Mutating an antibody against a GatB/Yqey domain protein

An arginine projects from a helix of the target, a GatB/Yqey domain protein from the Microgenomates group, offering a positive charge beside a hydrophobic patch. The binder was an antibody Fv. Nothing here was measured, as every structure and outcome came from computational prediction.

Target: MIAKTLQTKIGEAMKAHDETRTSTLRLLLSAFNYEQINKQHDLTEEEELAVIRREAKKRKEAVEMYKGAGADDRATKEEAELAILQEYLPPEMGEEELAKIIDEAFTQRKSSRIC

Starting antibody: VH: QVQLVQSGAEVKKPGSSVKVSCKASGGSIKDFVISWVRQAPGQGLEWMGWINLELDVENYAQKFQGRVIITADESSNTAYMELNSLKSEDTAVYYCAKSNGPKLYNSRNNNGNALDIWGQGTMVTVSS VL: DIVLTQTPLSLPVSLGDQASISCRSSQSLVDSYGPLYLHWYLQKPGQSPKLLIYKISNRASGVPDRFSGSGSGTDFTLKISRVEAEDLGVYFCSQEKIFDEVTFGAGTKLELK

Modelled complex:
Amino acid sequence: MIAKTLQTKIGEAMKAHDETRTSTLRLLLSAFNYEQINKQHDLTEEEELAVIRREAKKRKEAVEMYKGAGADDRATKEEAELAILQEYLPPEMGEEELAKIIDEAFTQRKSSRIC
Amino acid sequence: QVQLVQSGAEVKKPGSSVKVSCKASGGSIKDFVISWVRQAPGQGLEWMGWINLELDVENYAQKFQGRVIITADESSNTAYMELNSLKSEDTAVYYCAKSNGPKLYNSRNNNGNALDIWGQGTMVTVSS
Amino acid sequence: DIVLTQTPLSLPVSLGDQASISCRSSQSLVDSYGPLYLHWYLQKPGQSPKLLIYKISNRASGVPDRFSGSGSGTDFTLKISRVEAEDLGVYFCSQEKIFDEVTFGAGTKLELK
């Protein structure tokens, strides 16, 4: 569902020469592909949202890390990517609800050790 | 049973242009990604670009950017590659080939961007 | 851009031999989503290329089980367990990124000694 809309949005970003959006959405689509291979079935919309939340969380953590290290240019890049990913998420969730989702994602990530 | 049939061989002078056609049968080109790949005599394969008609997007190899135009016409089920400002080093066999593209919705049967059906090739000779 | 390096460029064999062809990528494909996009093609003399293996290890329709693909990271291998006369030709590896460029290796010519 979201993956089909995402392909159209990538095409639009390419036509507009929006390099940040194009690269961000390509990475998201690739994350969907990897998740699909890992689960061995087509993703449900709920599963697609979980992938988007996980990718957004990575950017949120990177922003905090770069700002703490004084690397403002890199933080700004991560903020731009985060904003693009957030366009596909429901309206802002409470901090407690978001933390719960992130803890579940980290538990899954820790049990998936190798690469 | 998809097939891709290309236009016939061409002999061109340097500085001119060539437009090669690639007609699909057994499927609609709007469901494909059509790539163009060339092969100079005795050489390997060189990707030139692709078109995704459903998304109305083209992408070109940097080497050919500004010289190649890839188009498609859904009503005739035909893709085209036009190469401008021909040089002798453009002498090659030009192939069209299709993939199903990255279709997450049906990904178990999706071979990605693998080029599973190829046209027969079109020899383009550029000589003075 | 990704560069695919094939070795050897020429592989002389006798019929019935095992053959092994290497394809090395200039960038790791394992970190994100790369394994999906490495393919192998066979071009027999006077013919168009044909898809042999897609996504590292999946045989295309009609491809005999004597062909196998493997690899991860930057190193990929095509193996033929027992070379037959119809296997002679040039083998190309290929890499595609999603909605991006396609890259081919230079090819490996499988030929009789």

Numbering runs sequentially along each chain, and residues without a chain label belong to the target. At the start, that arginine, Arg26, formed a salt bridge with light-chain Asp100, while light-chain Phe99 packed against Gln7, Ile10, Met14 and Leu29. Heavy-chain CDR-H2 covered Met14 and Lys15, and CDR-H3 reached Gln7 and Gln36. Each candidate was built from and compared with the reference, the best design up to that point.

Light-chain Tyr33→Asn with light-chain Asp100→Gln ranked worse. The CDR-L1 tyrosine had only grazed Leu27 and Ser30, whereas the CDR-L3 aspartate had paired with Arg26. Glutamine lacks the charge for that pairing, a plausible cost, but the candidate could not be placed reliably on the target.

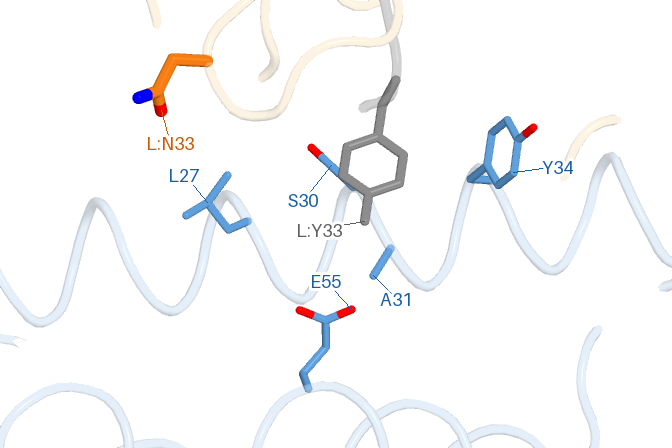
Light-chain Tyr33→Asn overlaid on the reference pose near Leu27, Ser30 and Tyr34, with the old side chain gray, the new one orange and target residues blue. In every panel, a dashed line is a polar contact in that particular model; the text follows the consensus of the predictions, so the two can differ.

Heavy-chain Asn106→Asp with light-chain Asp100→Arg was predicted to impair binding. No dependable pose emerged, but both mutations risked repulsion: one put an acid where the asparagine had brushed Asp42, and the other put a positive charge opposite Arg26.

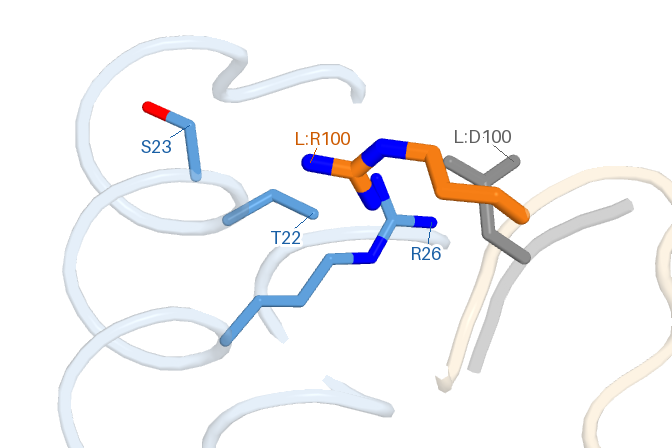
Light-chain Asp100→Arg overlaid on the reference pose near Thr22, Ser23 and Arg26.

For heavy-chain Asp56→Trp with light-chain Ile98→Tyr, predicted affinity was lower. The aspartate had formed a salt bridge with Lys15, and the isoleucine had rested against Leu29. Lost charge or crowding by the larger rings could have been responsible, though the new geometry was too uncertain to tell.

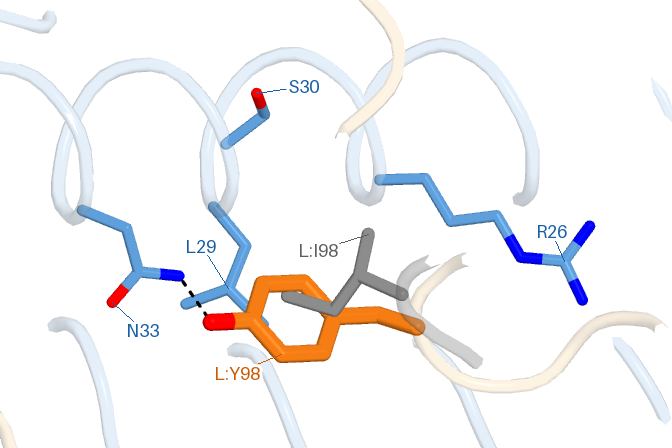
Light-chain Ile98→Tyr with Arg26, Leu29, Ser30 and Asn33.

Heavy-chain Asp56→Glu with light-chain Ser32→Thr ranked about level with the reference, which stayed in place. Both mutations were conservative, one keeping the acid that faced Lys15 and the other altering a residue with no lasting contact. The pose remained unresolved.

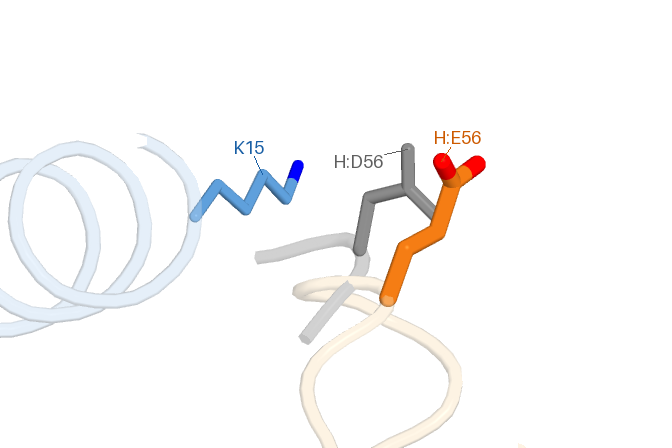
Heavy-chain Asp56→Glu with Lys15.

The candidate carrying heavy-chain Pro102→Arg and Leu104→Val was expected to be a weaker binder. The proline had made a backbone hydrogen bond to Gln7, which the leucine touched only lightly. Removing a proline can loosen a loop, but without a trustworthy pose the cause stayed open.

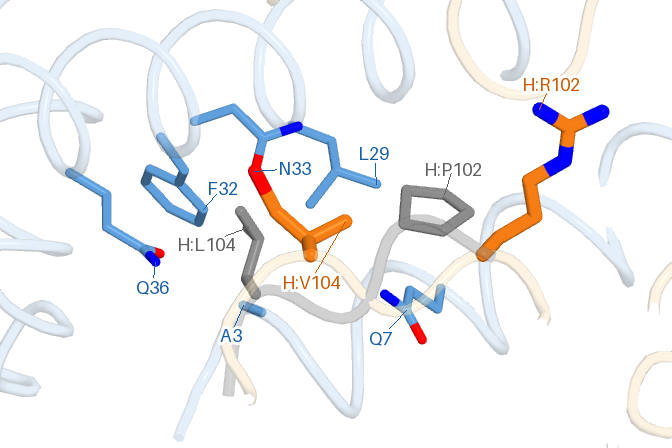
Heavy-chain Pro102→Arg and Leu104→Val with Ala3, Gln7, Leu29 and Asn33.

Heavy-chain Lys103→Tyr and Leu104→Tyr were together predicted to improve binding, and this candidate became the reference. Both original residues had merely skimmed Gln7. Heavy-chain Tyr103 now packed against Gln7 and Leu29 and made a backbone hydrogen bond to Gln7, while heavy-chain Tyr104 still made little contact. An aromatic ring plausibly suited this partly hydrophobic surface better than a charged lysine.

The surrounding contacts shifted too. Heavy-chain Tyr105 gained packing on Asp42 and a hydrogen bond to Glu48, and light-chain Ile98 reached Ser30, while heavy-chain Pro102 and Ser107 lost their hydrogen bonds to Gln7 and Gln36, respectively. The benefit may therefore have come from reseating CDR-H3 as a whole.

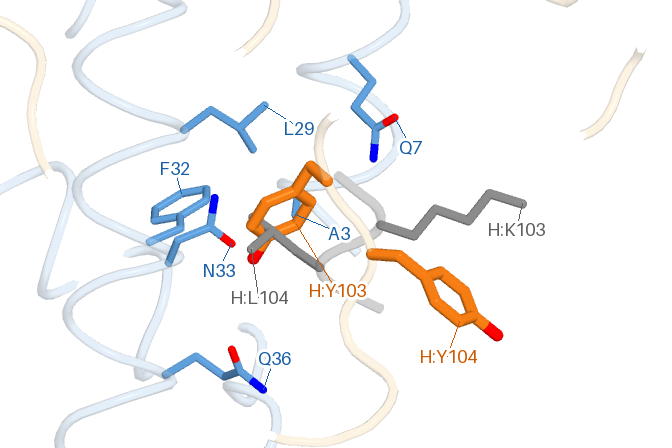
Heavy-chain Lys103→Tyr and Leu104→Tyr with Gln7, Leu29, Phe32 and Asn33.

Heavy-chain Gly101→Leu with light-chain Phe99→Leu ranked better, and both were carried forward. Heavy-chain position 101 had no persistent contact before or after. Light-chain Leu99 kept the packing on Gln7 and Ile10 and the backbone hydrogen bond to Arg26, but gave up the ring's packing on Met14, Arg26 and Leu29. Light-chain Ile98 gained contact with Asn33 but lost its own backbone bond to Arg26. These contacts did not explain the gain, although replacing a flexible glycine may have steadied CDR-H3.

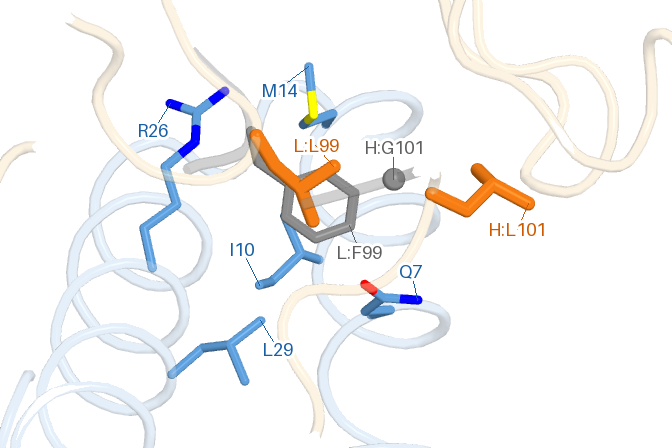
Heavy-chain Gly101→Leu and light-chain Phe99→Leu with Gln7, Ile10, Met14, Arg26 and Leu29.

With light-chain Pro35→Thr and Tyr37→Phe, predicted affinity was far lower. The proline had packed against Tyr34, whereas threonine only grazed Ser30. The tyrosine had hydrogen-bonded to Asn33 and packed on Ile37, but phenylalanine, lacking the hydroxyl, held neither contact. New CDR-L1 contacts with Ser30 and Ala31 evidently did not compensate, and either mutation could have driven the loss.

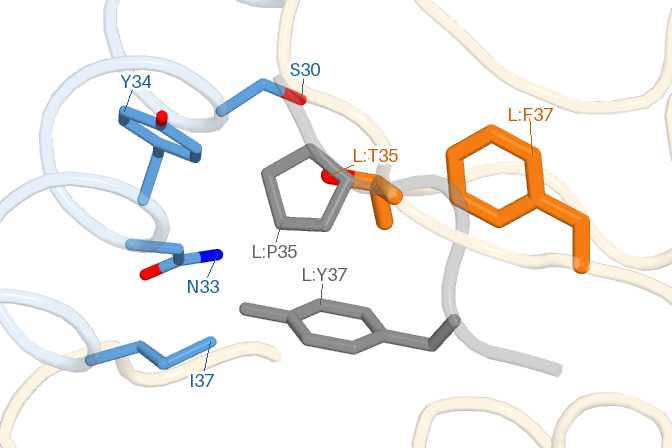
Light-chain Pro35→Thr and Tyr37→Phe with Ser30, Asn33, Tyr34 and Ile37.

Heavy-chain Tyr103→Phe with light-chain Asp100→Arg ranked far worse. The tyrosine had only slight contact with Gln7 in this reference, while the aspartate still paired with Arg26. No reliable pose was obtained. Every candidate that replaced this aspartate fell back, suggesting that its charge mattered, although each carried a second mutation.

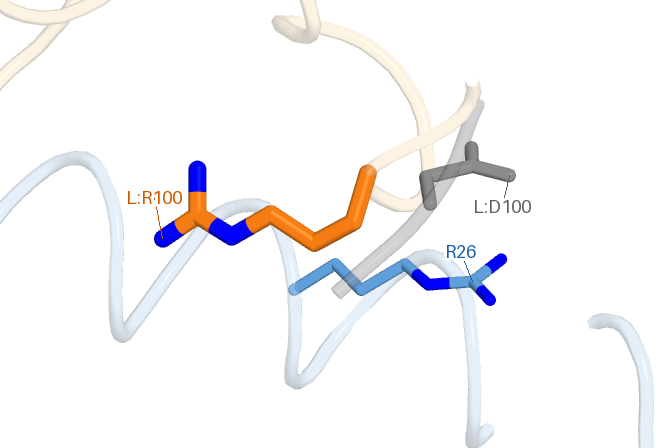
Light-chain Asp100→Arg overlaid on the reference pose beside Arg26.

Heavy-chain Glu58→Met with light-chain Pro35→Trp was predicted to destabilize the complex greatly. The glutamate had brushed Met14, and its replacement found no steady partner. Tryptophan retained the proline's contact with Tyr34 and added Ser30 and Ile37, while light-chain Leu99 lost Gln7. Touching more of the target was thus no guarantee of a better ranking. As both a small and a large replacement accompanied steep drops, the proline may have been holding CDR-L1 in shape.

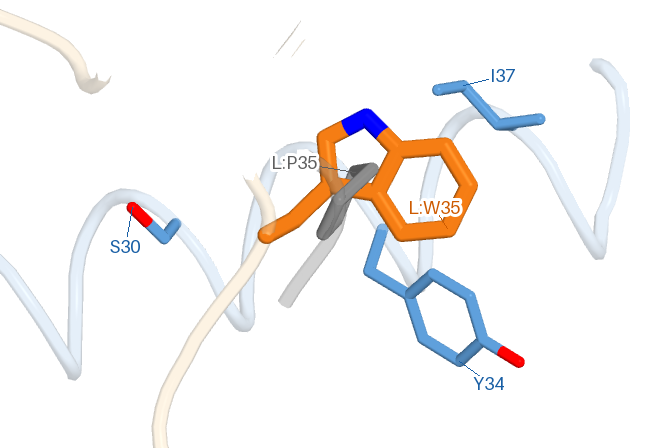
Light-chain Pro35→Trp with Ser30, Tyr34 and Ile37.

Heavy-chain Pro102→Tyr with Arg108→Asn was expected to give a stronger binder and became the reference. The tyrosine, like the proline, only skimmed Gln7, and neither residue at heavy-chain position 108 held a contact, so any benefit was probably indirect. Heavy-chain Leu101 gained a backbone hydrogen bond to Gln7, heavy-chain Val57 packed on Lys15, and light-chain Leu36 reached Ile37. Heavy-chain Asn59 left Met14, and light-chain Ile98 left Asn33. Since tyrosine was accepted here, losing the proline was unlikely to be the whole reason the earlier arginine candidate fell back.

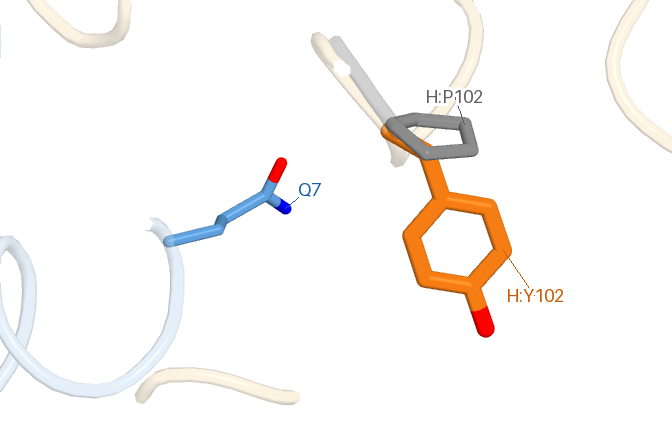
Heavy-chain Pro102→Tyr with Gln7.

Heavy-chain Tyr105→Ile with light-chain Ile98→Pro ranked worse. The tyrosine had nestled among Met1, Ala3, Phe32, Gln36, Asp42, Leu43 and Glu48, hydrogen-bonding to the last. Isoleucine, shorter and without a hydroxyl, reached only Lys4. The proline kept the packing on Leu29 and Ser30 but not the backbone hydrogen bond that light-chain Ile98 had regained with Arg26. CDR-H3 also lost backbone bonds to Gln7 and Asn33.

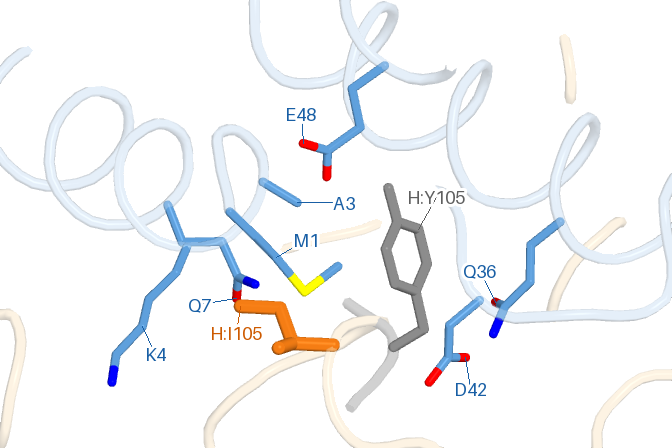
Heavy-chain Tyr105→Ile with Met1, Ala3, Lys4, Gln36, Asp42 and Glu48.

Heavy-chain Asp56→Glu with Tyr105→Ile lowered predicted affinity. The aspartate had by now drifted to the edge of contact with Lys15, and the longer glutamate restored the salt bridge. The isoleucine, however, made no stable contact, and heavy-chain Tyr104 came off Gln7. Vacating the tyrosine's pocket again looked costly, though that mutation was never tested alone.

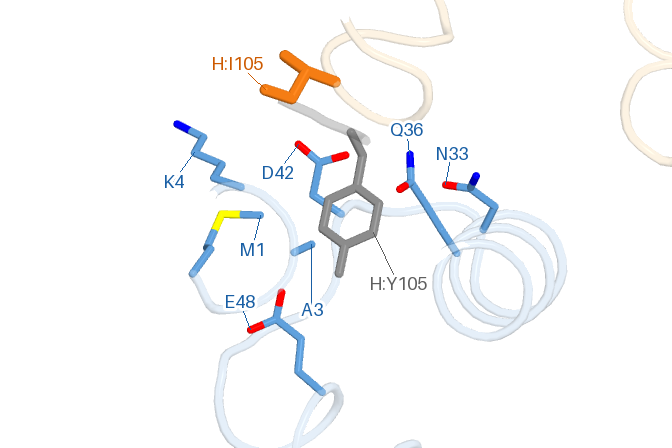
Heavy-chain Tyr105→Ile with Met1, Ala3, Gln36, Asp42 and Glu48.

Heavy-chain Glu54→Lys with Asp56→Glu was predicted to impair binding. Heavy-chain Glu56 again bridged to Lys15, while heavy-chain position 54 stayed out of contact, so the contacts left the decline unexplained. The added positive charge may have been unwelcome near a lysine-bearing helix.

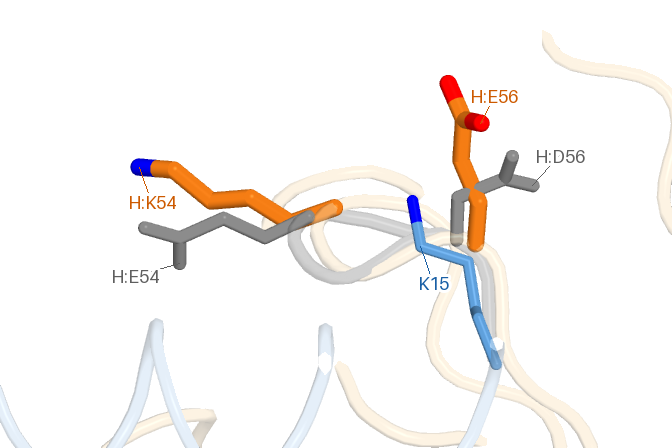
Heavy-chain Glu54→Lys and Asp56→Glu with Lys15.

The best design overall carried heavy-chain Gly101→Leu, Pro102→Tyr, Lys103→Tyr, Leu104→Tyr and Arg108→Asn, plus light-chain Phe99→Leu. It ranked far better than the start, with moderate confidence in its predicted interface.

Final antibody: VH: QVQLVQSGAEVKKPGSSVKVSCKASGGSIKDFVISWVRQAPGQGLEWMGWINLELDVENYAQKFQGRVIITADESSNTAYMELNSLKSEDTAVYYCAKSNLYYYYNSNNNNGNALDIWGQGTMVTVSS VL: DIVLTQTPLSLPVSLGDQASISCRSSQSLVDSYGPLYLHWYLQKPGQSPKLLIYKISNRASGVPDRFSGSGSGTDFTLKISRVEAEDLGVYFCSQEKILDEVTFGAGTKLELK

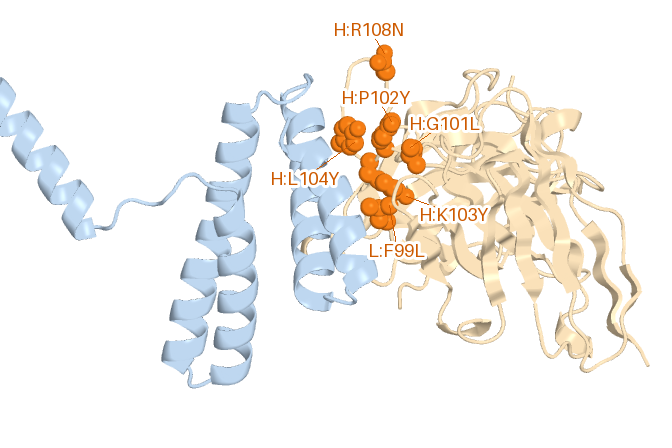
The final complex, with the target pale blue, the antibody pale orange and mutated side chains as orange spheres.

Against this target, the predictions favored an aromatic CDR-H3, with heavy-chain Tyr105 filling the pocket by Phe32 and Glu48, heavy-chain Tyr104 covering Met1, Ala3, Lys4 and Gln7, and the loop's backbone bonding to Gln7 and Asn33. They favored an acid at light-chain position 100 facing Arg26, beside aliphatic residues at 98 and 99 that packed on Leu29 and Ile10. Hydrophobic heavy-chain Trp50, Leu55 and Val57 covered the helix around Gly11 and Met14. In CDR-L1, the favored design kept light-chain Pro35, light-chain Tyr37 bonded to Asn33, and light-chain Tyr33 bonded to Glu55 and Lys58.

With the caveat that mutations always came in pairs, the predictions argued against removing or reversing the charge opposite Arg26, shrinking heavy-chain Tyr105, or disturbing light-chain Pro35 and Tyr37. Lengthening the acid that faced Lys15 never produced a better-ranked candidate.